# Designing an antibody Fv against a DUF6894 family protein

Target, a DUF6894 family protein from Bradyrhizobium: MTRYYFDLIGEVPARDFLGHECSSEMEAREHASFIAHRIGNEHPHFVKPGNQIAVREEGGDAFYQAPIALTSRSGHH

Starting design, an antibody Fv with VH and VL, each numbered sequentially along its own chain: VH: EVQLVESGGGLVQPGGSLRLSCAASGFTVFSYIIHWVRQAPGKGLEWVASIQLAYGYIYYADSVKGRFTISADTSKNTAYLQMNSLRAEDTAVYYCARGDNSPDSYLTFHYWGQGTLVTVSS VL: DIQMTQSPSSLSASVGDRVTITCRASQSISNYLAWYQQKPGKAPKLLIYSASTLQSGVPSRFSGSRSGTDFTLTISSLQPEDFATYYCQQSGAPPGLWITFGQGTKVEIK

Predicted structure:
Amino acid sequence: MTRYYFDLIGEVPARDFLGHECSSEMEAREHASFIAHRIGNEHPHFVKPGNQIAVREEGGDAFYQAPIALTSRSGHH
Amino acid sequence: EVQLVESGGGLVQPGGSLRLSCAASGFTVFSYIIHWVRQAPGKGLEWVASIQLAYGYIYYADSVKGRFTISADTSKNTAYLQMNSLRAEDTAVYYCARGDNSPDSYLTFHYWGQGTLVTVSS
Amino acid sequence: DIQMTQSPSSLSASVGDRVTITCRASQSISNYLAWYQQKPGKAPKLLIYSASTLQSGVPSRFSGSRSGTDFTLTISSLQPEDFATYYCQQSGAPPGLWITFGQGTKVEIK
Repeated sequence: MTRYYFDLIGEVPARDFLGHECSSEMEAREHASFIAHRIGNEHPHFVKPGNQIAVREEGGDAFYQAPIALTSRSGHH
Repeated sequence: EVQLVESGGGLVQPGGSLRLSCAASGFTVFSYIIHWVRQAPGKGLEWVASIQLAYGYIYYADSVKGRFTISADTSKNTAYLQMNSLRAEDTAVYYCARGDNSPDSYLTFHYWGQGTLVTVSS
Repeated sequence: DIQMTQSPSSLSASVGDRVTITCRASQSISNYLAWYQQKPGKAPKLLIYSASTLQSGVPSRFSGSRSGTDFTLTISSLQPEDFATYYCQQSGAPPGLWITFGQGTKVEIK
């Protein structure tokens, strides 16, 4: 298990200080997509090209970015 | 300029409920961890609850867990503390506070409101 | 739980004295310790964070240090405006959020 951090970068940034334990980089990328869709669905004005979730390990540089996006179905039920 | 203004304190009987507000200006409550800290008259400081809305992170002190609910509303730029099942030992001045967005100080309370008094008495 | 033991509970000192206040953590908290000053009727004010980093606008007579789990706030030359109660505060390390204050030290000017 490795702790990954999911920083919001862009016009209204937020730093993920607490992070999330993941068993792999794949799980971390899936979690980044989850956060990106939650923010996009709850705060649609964040759905813009420059707003992204940047994934890093503790003390490391970002190695993956997920754009803020709407979930393809959940906002229209 | 960063400001925090608490409101909603007052006198309430044991078992009652009260909702506190922390109106923020100079920053968005979405991006920062917002905390509630209380101080009983003549006593020390006690952390109560924290929220980082961007990630849905919510934490409570054991003494209030199950009775208090912290929340925030970005459209009003305000954090809230809903206090239910109040007890005499909840009597305190309640402060809201914010840290910095730095790895070394994000859980350090750089900014404080002036506090709102909650009195739980028969 | 991390417990913070702050000492002394109170002290009296004269203007110009060197004052030392200590907090001991019940386990390692790295440098995640802050010091606050609180005057009667006022909200606390941050003095020191990360154990030894002076907050902007705080006079240089205040300093913080760490030795293992022992943390010290020092006022090198006590001033009349330093009459206050002082608190340490720890925040622990991830993954949890656990915030604890020391019980406070009341500093009285003779």

No laboratory binding measurements enter this account: every structure, contact and effect described was predicted by computation.

## VL P94L

The first mutation, P94L in CDR-L3, gave a design less likely to bind than the starting one, by the model. P94 had only brushed the target's F17, and L94 made no steady contact at all. The added greasy surface probably found no partner here. The starting design remained the one to beat.

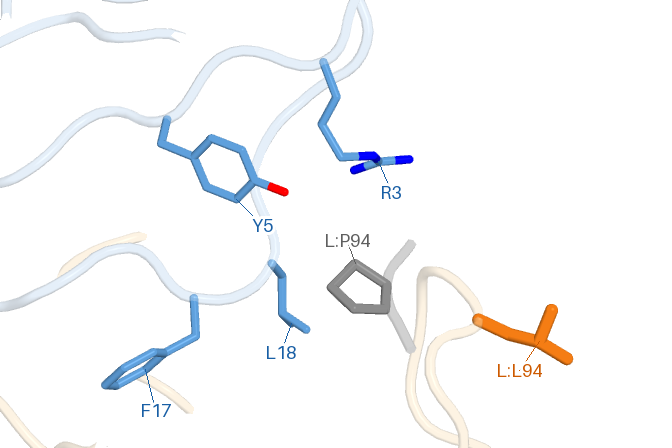
VL P94L, with the old side chain in gray, the new one in orange and the target's R3, Y5, F17 and L18 in blue. Each close-up shows one of several predicted models, with close polar atoms joined by dashes; a bond that most other predictions lack is treated as absent in the text.

## VH F30R + I33V + Y106R

This design combined F30R and I33V in CDR-H1 with Y106R in CDR-H3, and it ranked far worse than the start. F30 had packed on the target's L8, I39, H43 and F46, Y106 had packed on F17, and I33 had lightly touched F17. The model could not place the new design with confidence, so its contacts can't be compared. Putting charged arginines where aromatic rings had met a largely greasy surface is a likely reason, though the three mutations were not separated.

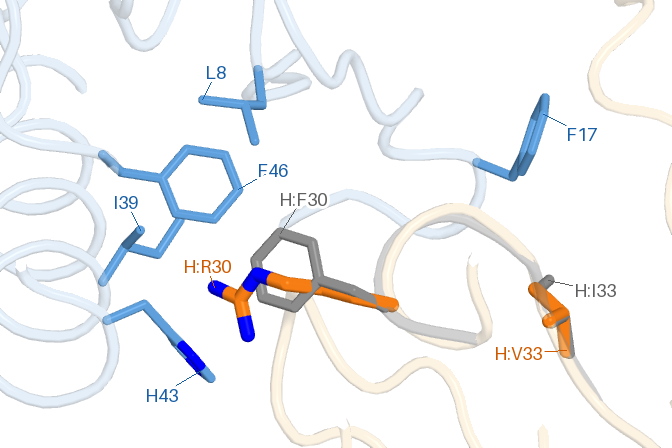
VH F30R and I33V laid onto the earlier design's pose, near the target's L8, F17, I39, H43 and F46.

## VL P95R

Changing P95 to arginine in CDR-L3 left the design about level with the start by the score, and it was not carried forward. P95 had packed on the target's R3, a contact that R95 did not keep. Two positive charges would tend to repel each other, but the near-unchanged rank suggests that the lost contact mattered little.

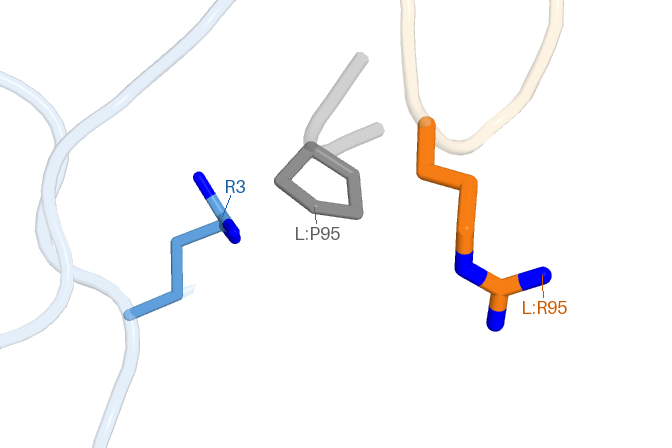
VL P95R beside the target's R3.

## VH S31W + Y55F + Y57W

With S31W in CDR-H1 and Y55F and Y57W in CDR-H2, the design was a far poorer predicted binder than the start. S31 had hydrogen-bonded to the backbone of the target's P13. Y55 had reached the backbone of F6, L8, A14 and D16, and Y57 had bonded to D16 and packed on L18. No trustworthy placement came out for the new design. Two bulky tryptophans may have been too large for this surface, but the result can't be pinned on any one mutation.

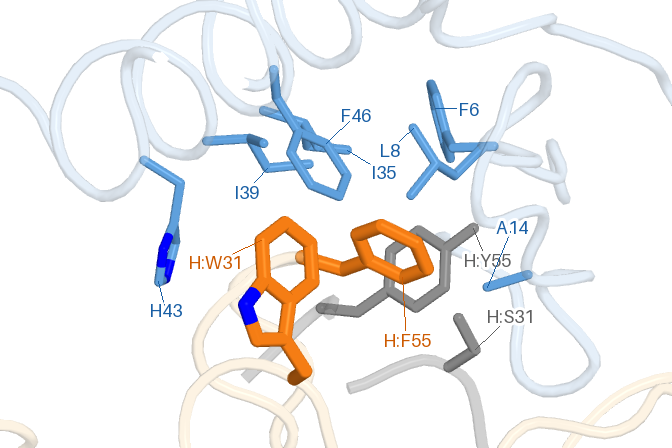
VH S31W and Y55F near the target's F6, L8, A14, I35, I39, H43 and F46.

## VH F30W + Y55P, VL P95T

Here F30W in CDR-H1, Y55P in CDR-H2 and P95T in CDR-L3 came together, and the design ranked worse than the start. W30 kept all of F30's contacts and added the target's V12. P55, by contrast, lost every hydrogen bond Y55 had made and packed only on D16 and I35, while T95 lost R3. Losing the large aromatic ring at 55 is the likeliest weakness, although Y57 gained a hydrogen bond to the backbone of G19.

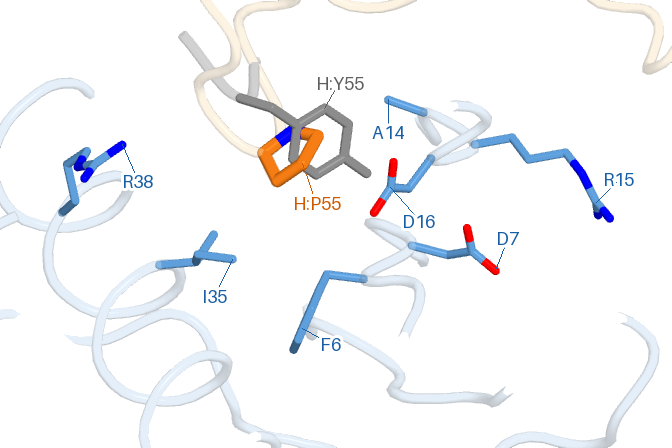
VH Y55P near the target's F6, D7, A14, R15, D16, I35 and R38.

## VH Y55W + Y106E, VL P94R

Y55W in CDR-H2, Y106E in CDR-H3 and P94R in CDR-L3 made a design inferior to the start by the score. W55 packed more widely, adding the target's D7, L8 and I35, but kept only one of Y55's four backbone hydrogen bonds, the one to F6. E106 still lay against F17, and R94 touched nothing steadily. An acid is a poor match for the greasy ring of F17, which may have contributed.

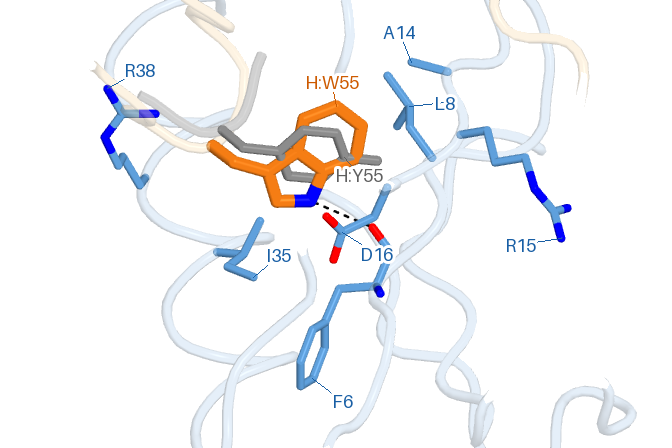
VH Y55W near the target's F6, L8, A14, R15, D16, I35 and R38.

## VH P103Q

P103Q, a single mutation in CDR-H3, ranked about the same as the start and was set aside. P103 had packed on the target's R15; Q103 only grazed R15 and F17. VL P95 also lost its contact with R3. That so little changed suggests neither contact carried much weight.

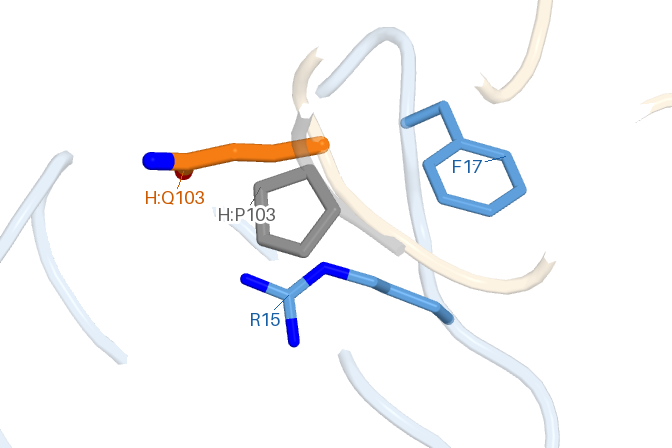
VH P103Q near the target's R15 and F17.

## VH F30S + Y106I, VL P94A

Joining F30S in CDR-H1, Y106I in CDR-H3 and P94A in CDR-L3 gave a design far less likely to bind than the start, by the model. Its position on the target was too uncertain to read contacts from. F30 had covered the target's L8, I39, H43 and F46, and a small, polar serine probably can't fill that space. Y106 also gave up its aromatic ring, so the blame may be shared.

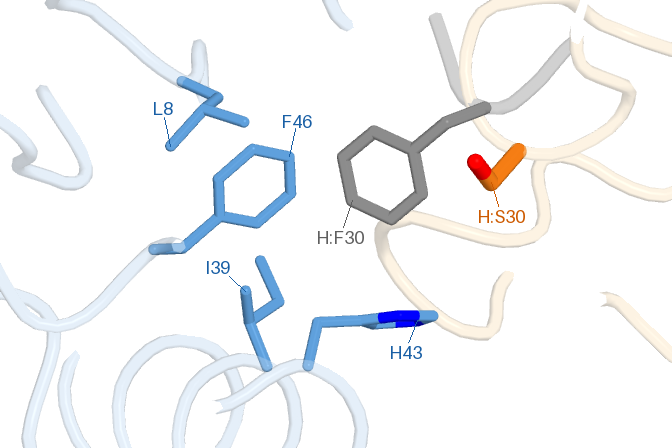
VH F30S near the target's L8, I39, H43 and F46.

## VH A54L + P103S + Y106D

This design carried A54L in CDR-H2 with P103S and Y106D in CDR-H3, and it was a poorer predicted binder than the start. L54 looked good by itself: it kept the backbone hydrogen bond to the target's R38 and newly packed on L8 and I39. Elsewhere, S103 lost R15, D106 barely reached F17, and S31 lost its contacts with P13 and A14. The swap of an aromatic ring for a small acid at 106 may have cost more than L54 gained.

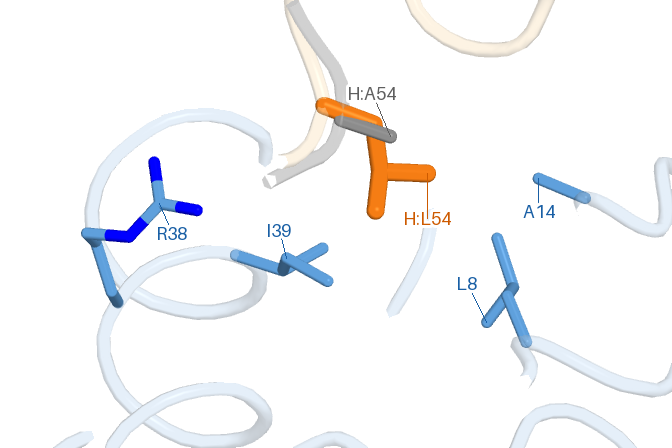
VH A54L near the target's L8, A14, R38 and I39.

## VH L53P

L53P, alone in CDR-H2, ranked better than the start and became the best design so far. Its contacts don't explain why: L53 and P53 both just skimmed the target's R38. Proline is stiffer than leucine, so it may steady the loop, but that is only a guess. P53 was carried forward.

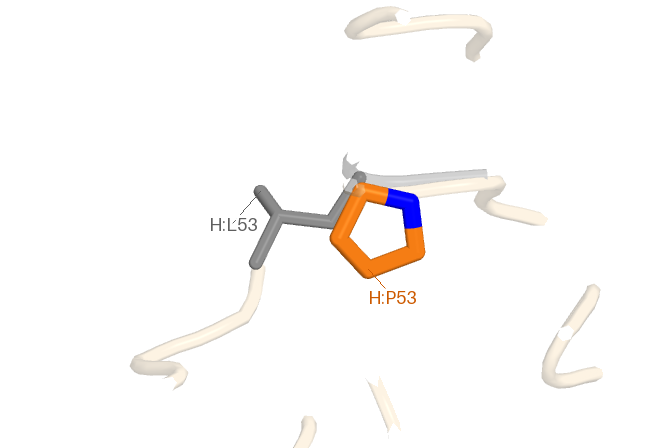
VH L53P, with no target residue close enough to be drawn.

## VH T28I + S31V + N101V

Added to the L53P design, T28I and S31V in CDR-H1 and N101V in CDR-H3 made it rank far worse. I28 gained packing on the target's F46 and V31 on L8, but V31 lost the hydrogen bond S31 had made to the backbone of P13. The whole binder shifted, and F30 let go of L8 and F46. The lost polar contact at 31 may have played a part; the mutations were not tested apart.

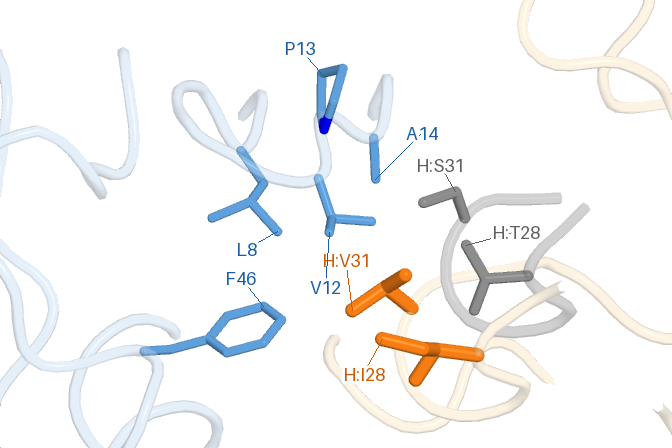
VH T28I and S31V near the target's L8, V12, P13, A14 and F46.

## VH Q52E + Y55R + Y57N

Three CDR-H2 mutations, Q52E, Y55R and Y57N, produced a design inferior to the best so far, by the score. E52 lost Q52's hydrogen bond to the backbone of R15 and put a negative charge near the target's D16. R55 formed a salt bridge with D16 but packed on fewer residues than Y55, and N57 lost D16 and L18. The salt bridge evidently did not make up for the rest, with repulsion at 52 a plausible cost.

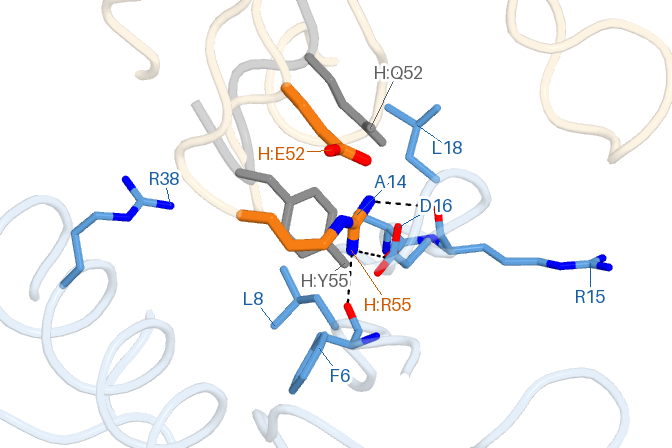
VH Q52E and Y55R near the target's F6, L8, A14, R15, D16, L18 and R38.

## VH F30H + P103V + Y106F

F30H in CDR-H1, with P103V and Y106F in CDR-H3, left a design far less likely to bind than the best so far, by the model. Again the computed placement was too unsure to compare contacts. F30 had packed on the target's L8, H43 and F46, and the more polar histidine probably suits that greasy patch less well. Y106F removed only a hydroxyl, but its own effect was not isolated.

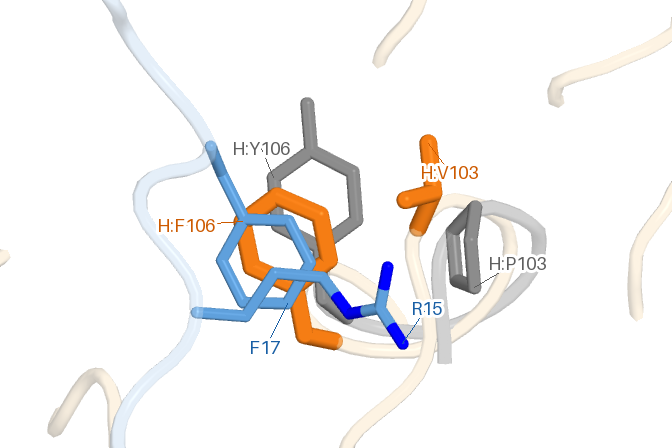
VH P103V and Y106F laid onto the earlier design's pose, near the target's R15 and F17.

## VH S31T + Q52Y + A54V

S31T in CDR-H1 came with Q52Y and A54V in CDR-H2, and this design ranked better than the L53P design. T31 packed on the target's A14 in place of S31's hydrogen bond to P13. Y52 kept the bond to the backbone of R15, and V54 kept its own backbone bond to R38 while adding I39. The extra greasy contact at 54 may have helped, though the credit can't be divided. All three joined P53 in the new best design.

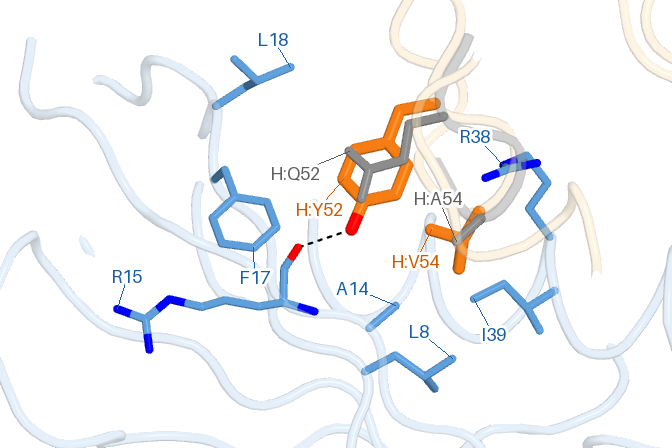
VH Q52Y and A54V near the target's L8, A14, R15, F17, L18, R38 and I39.

## VH N101T, VL P94Y + G96W

With N101T in CDR-H3 and P94Y and G96W in CDR-L3, the design became a far poorer predicted binder than the best so far. T101 only grazed the target's F17, where N101 had packed, and neither VL position touched the target steadily before or after. These small changes don't account for so large a drop. Two bulky rings may have disturbed the VL loop itself.

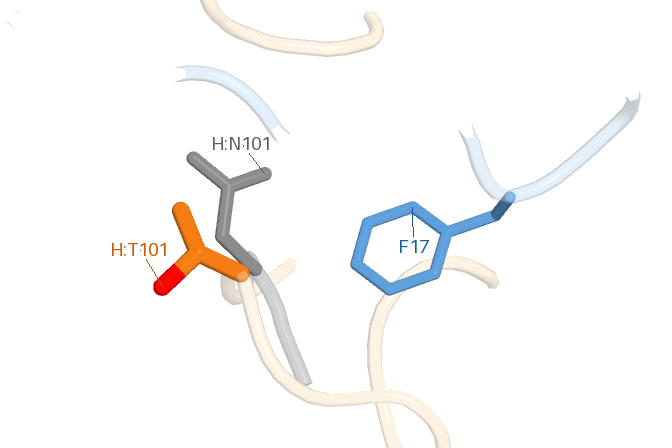
VH N101T near the target's F17.

## VH F30I + Y52D + Y55W

F30I in CDR-H1, together with Y52D and Y55W in CDR-H2, ranked far worse than the best design so far. I30 lost the target's F46, D52 lost the hydrogen bond to the backbone of R15, and W55 kept only the bond to F6 while packing on A14 as well. An acid at 52, on a stretch of target that includes D16, is a likely part of the problem.

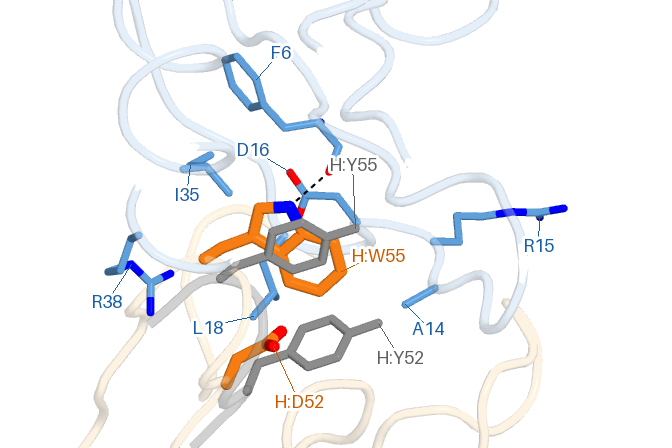
VH Y52D and Y55W near the target's F6, A14, R15, D16, L18, I35 and R38.

## VH Y55F + D100E, VL W98Q

Y55F in CDR-H2, D100E in CDR-H3 and W98Q in CDR-L3 gave a design more likely to bind than the best so far, by the model. F55 gave up hydrogen bonds to the backbone of F6, L8 and A14, yet packed on F6, D7, A14, R15, D16 and I35. Broad aromatic packing may matter more here than the hydroxyl. Positions 100 and 98 made no steady contact before or after, so their share is unknown. All three mutations were kept.

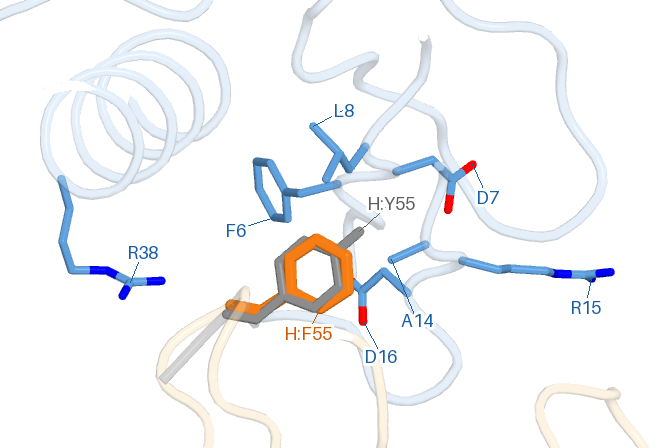
VH Y55F near the target's F6, D7, L8, A14, R15, D16 and R38.

## The best design

This last design was the best overall, and it ranked far better than the start. It carries S31T, Q52Y, L53P, A54V, Y55F and D100E in VH, and W98Q in VL.

Final design, VH and VL: VH: EVQLVESGGGLVQPGGSLRLSCAASGFTVFTYIIHWVRQAPGKGLEWVASIYPVFGYIYYADSVKGRFTISADTSKNTAYLQMNSLRAEDTAVYYCARGENSPDSYLTFHYWGQGTLVTVSS VL: DIQMTQSPSSLSASVGDRVTITCRASQSISNYLAWYQQKPGKAPKLLIYSASTLQSGVPSRFSGSRSGTDFTLTISSLQPEDFATYYCQQSGAPPGLQITFGQGTKVEIK

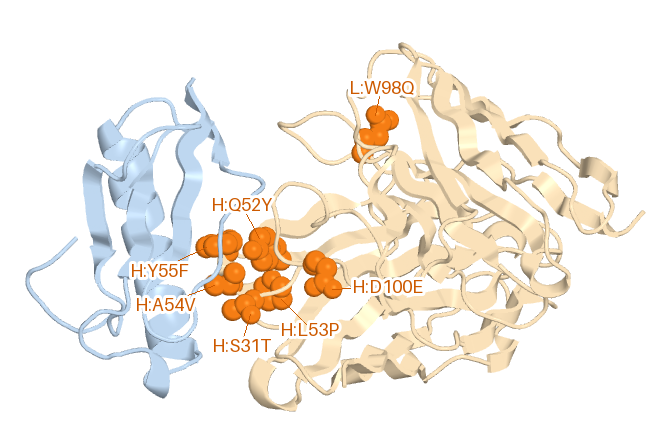
The whole final complex, with the target in pale blue, the binder in pale orange and the side chains that differ from the start as orange spheres.

## What this target wants from a binder

The predictions favor a binder that works mainly through VH, with CDR-H2 at the center. Position 55 wants a broad aromatic ring lying across F6, A14, R15, D16 and I35. Phenylalanine served in the best design, though it also appeared in a failed combination, while proline, arginine and tryptophan appeared only in losing ones. Tyrosine at 57 bonds to D16 and packs on L18; tryptophan and asparagine there came only with losses.

At 52, the predictions favor a neutral side chain that can hydrogen-bond to the backbone of R15, as glutamine and tyrosine both did, and they advise against acids near D16. Valine at 54 suits the greasy L8 and I39 while the backbone holds R38. Proline at 53 is the one gain shown by a single mutation, even though its contacts don't explain it.

In CDR-H1, phenylalanine at 30 is the safest choice for the patch of I39, H43 and F46. Polar, charged or smaller replacements all came in losing designs, and even tryptophan, which kept the contacts, was never tested alone. Position 31 favors a small residue with a hydroxyl, serine or threonine.

In CDR-H3, tyrosine at 106 and asparagine at 101 pack on F17, and every replacement tried at either came in a losing combination. Position 103 is more forgiving, since glutamine alone changed little.

VL seems to matter less for contact: losing P95's touch on R3 cost almost nothing. It is not free to vary, though, as P94L alone ranked worse. Overall, the predictions favor keeping aromatic rings on the greasy patches and avoiding negative charge near D16.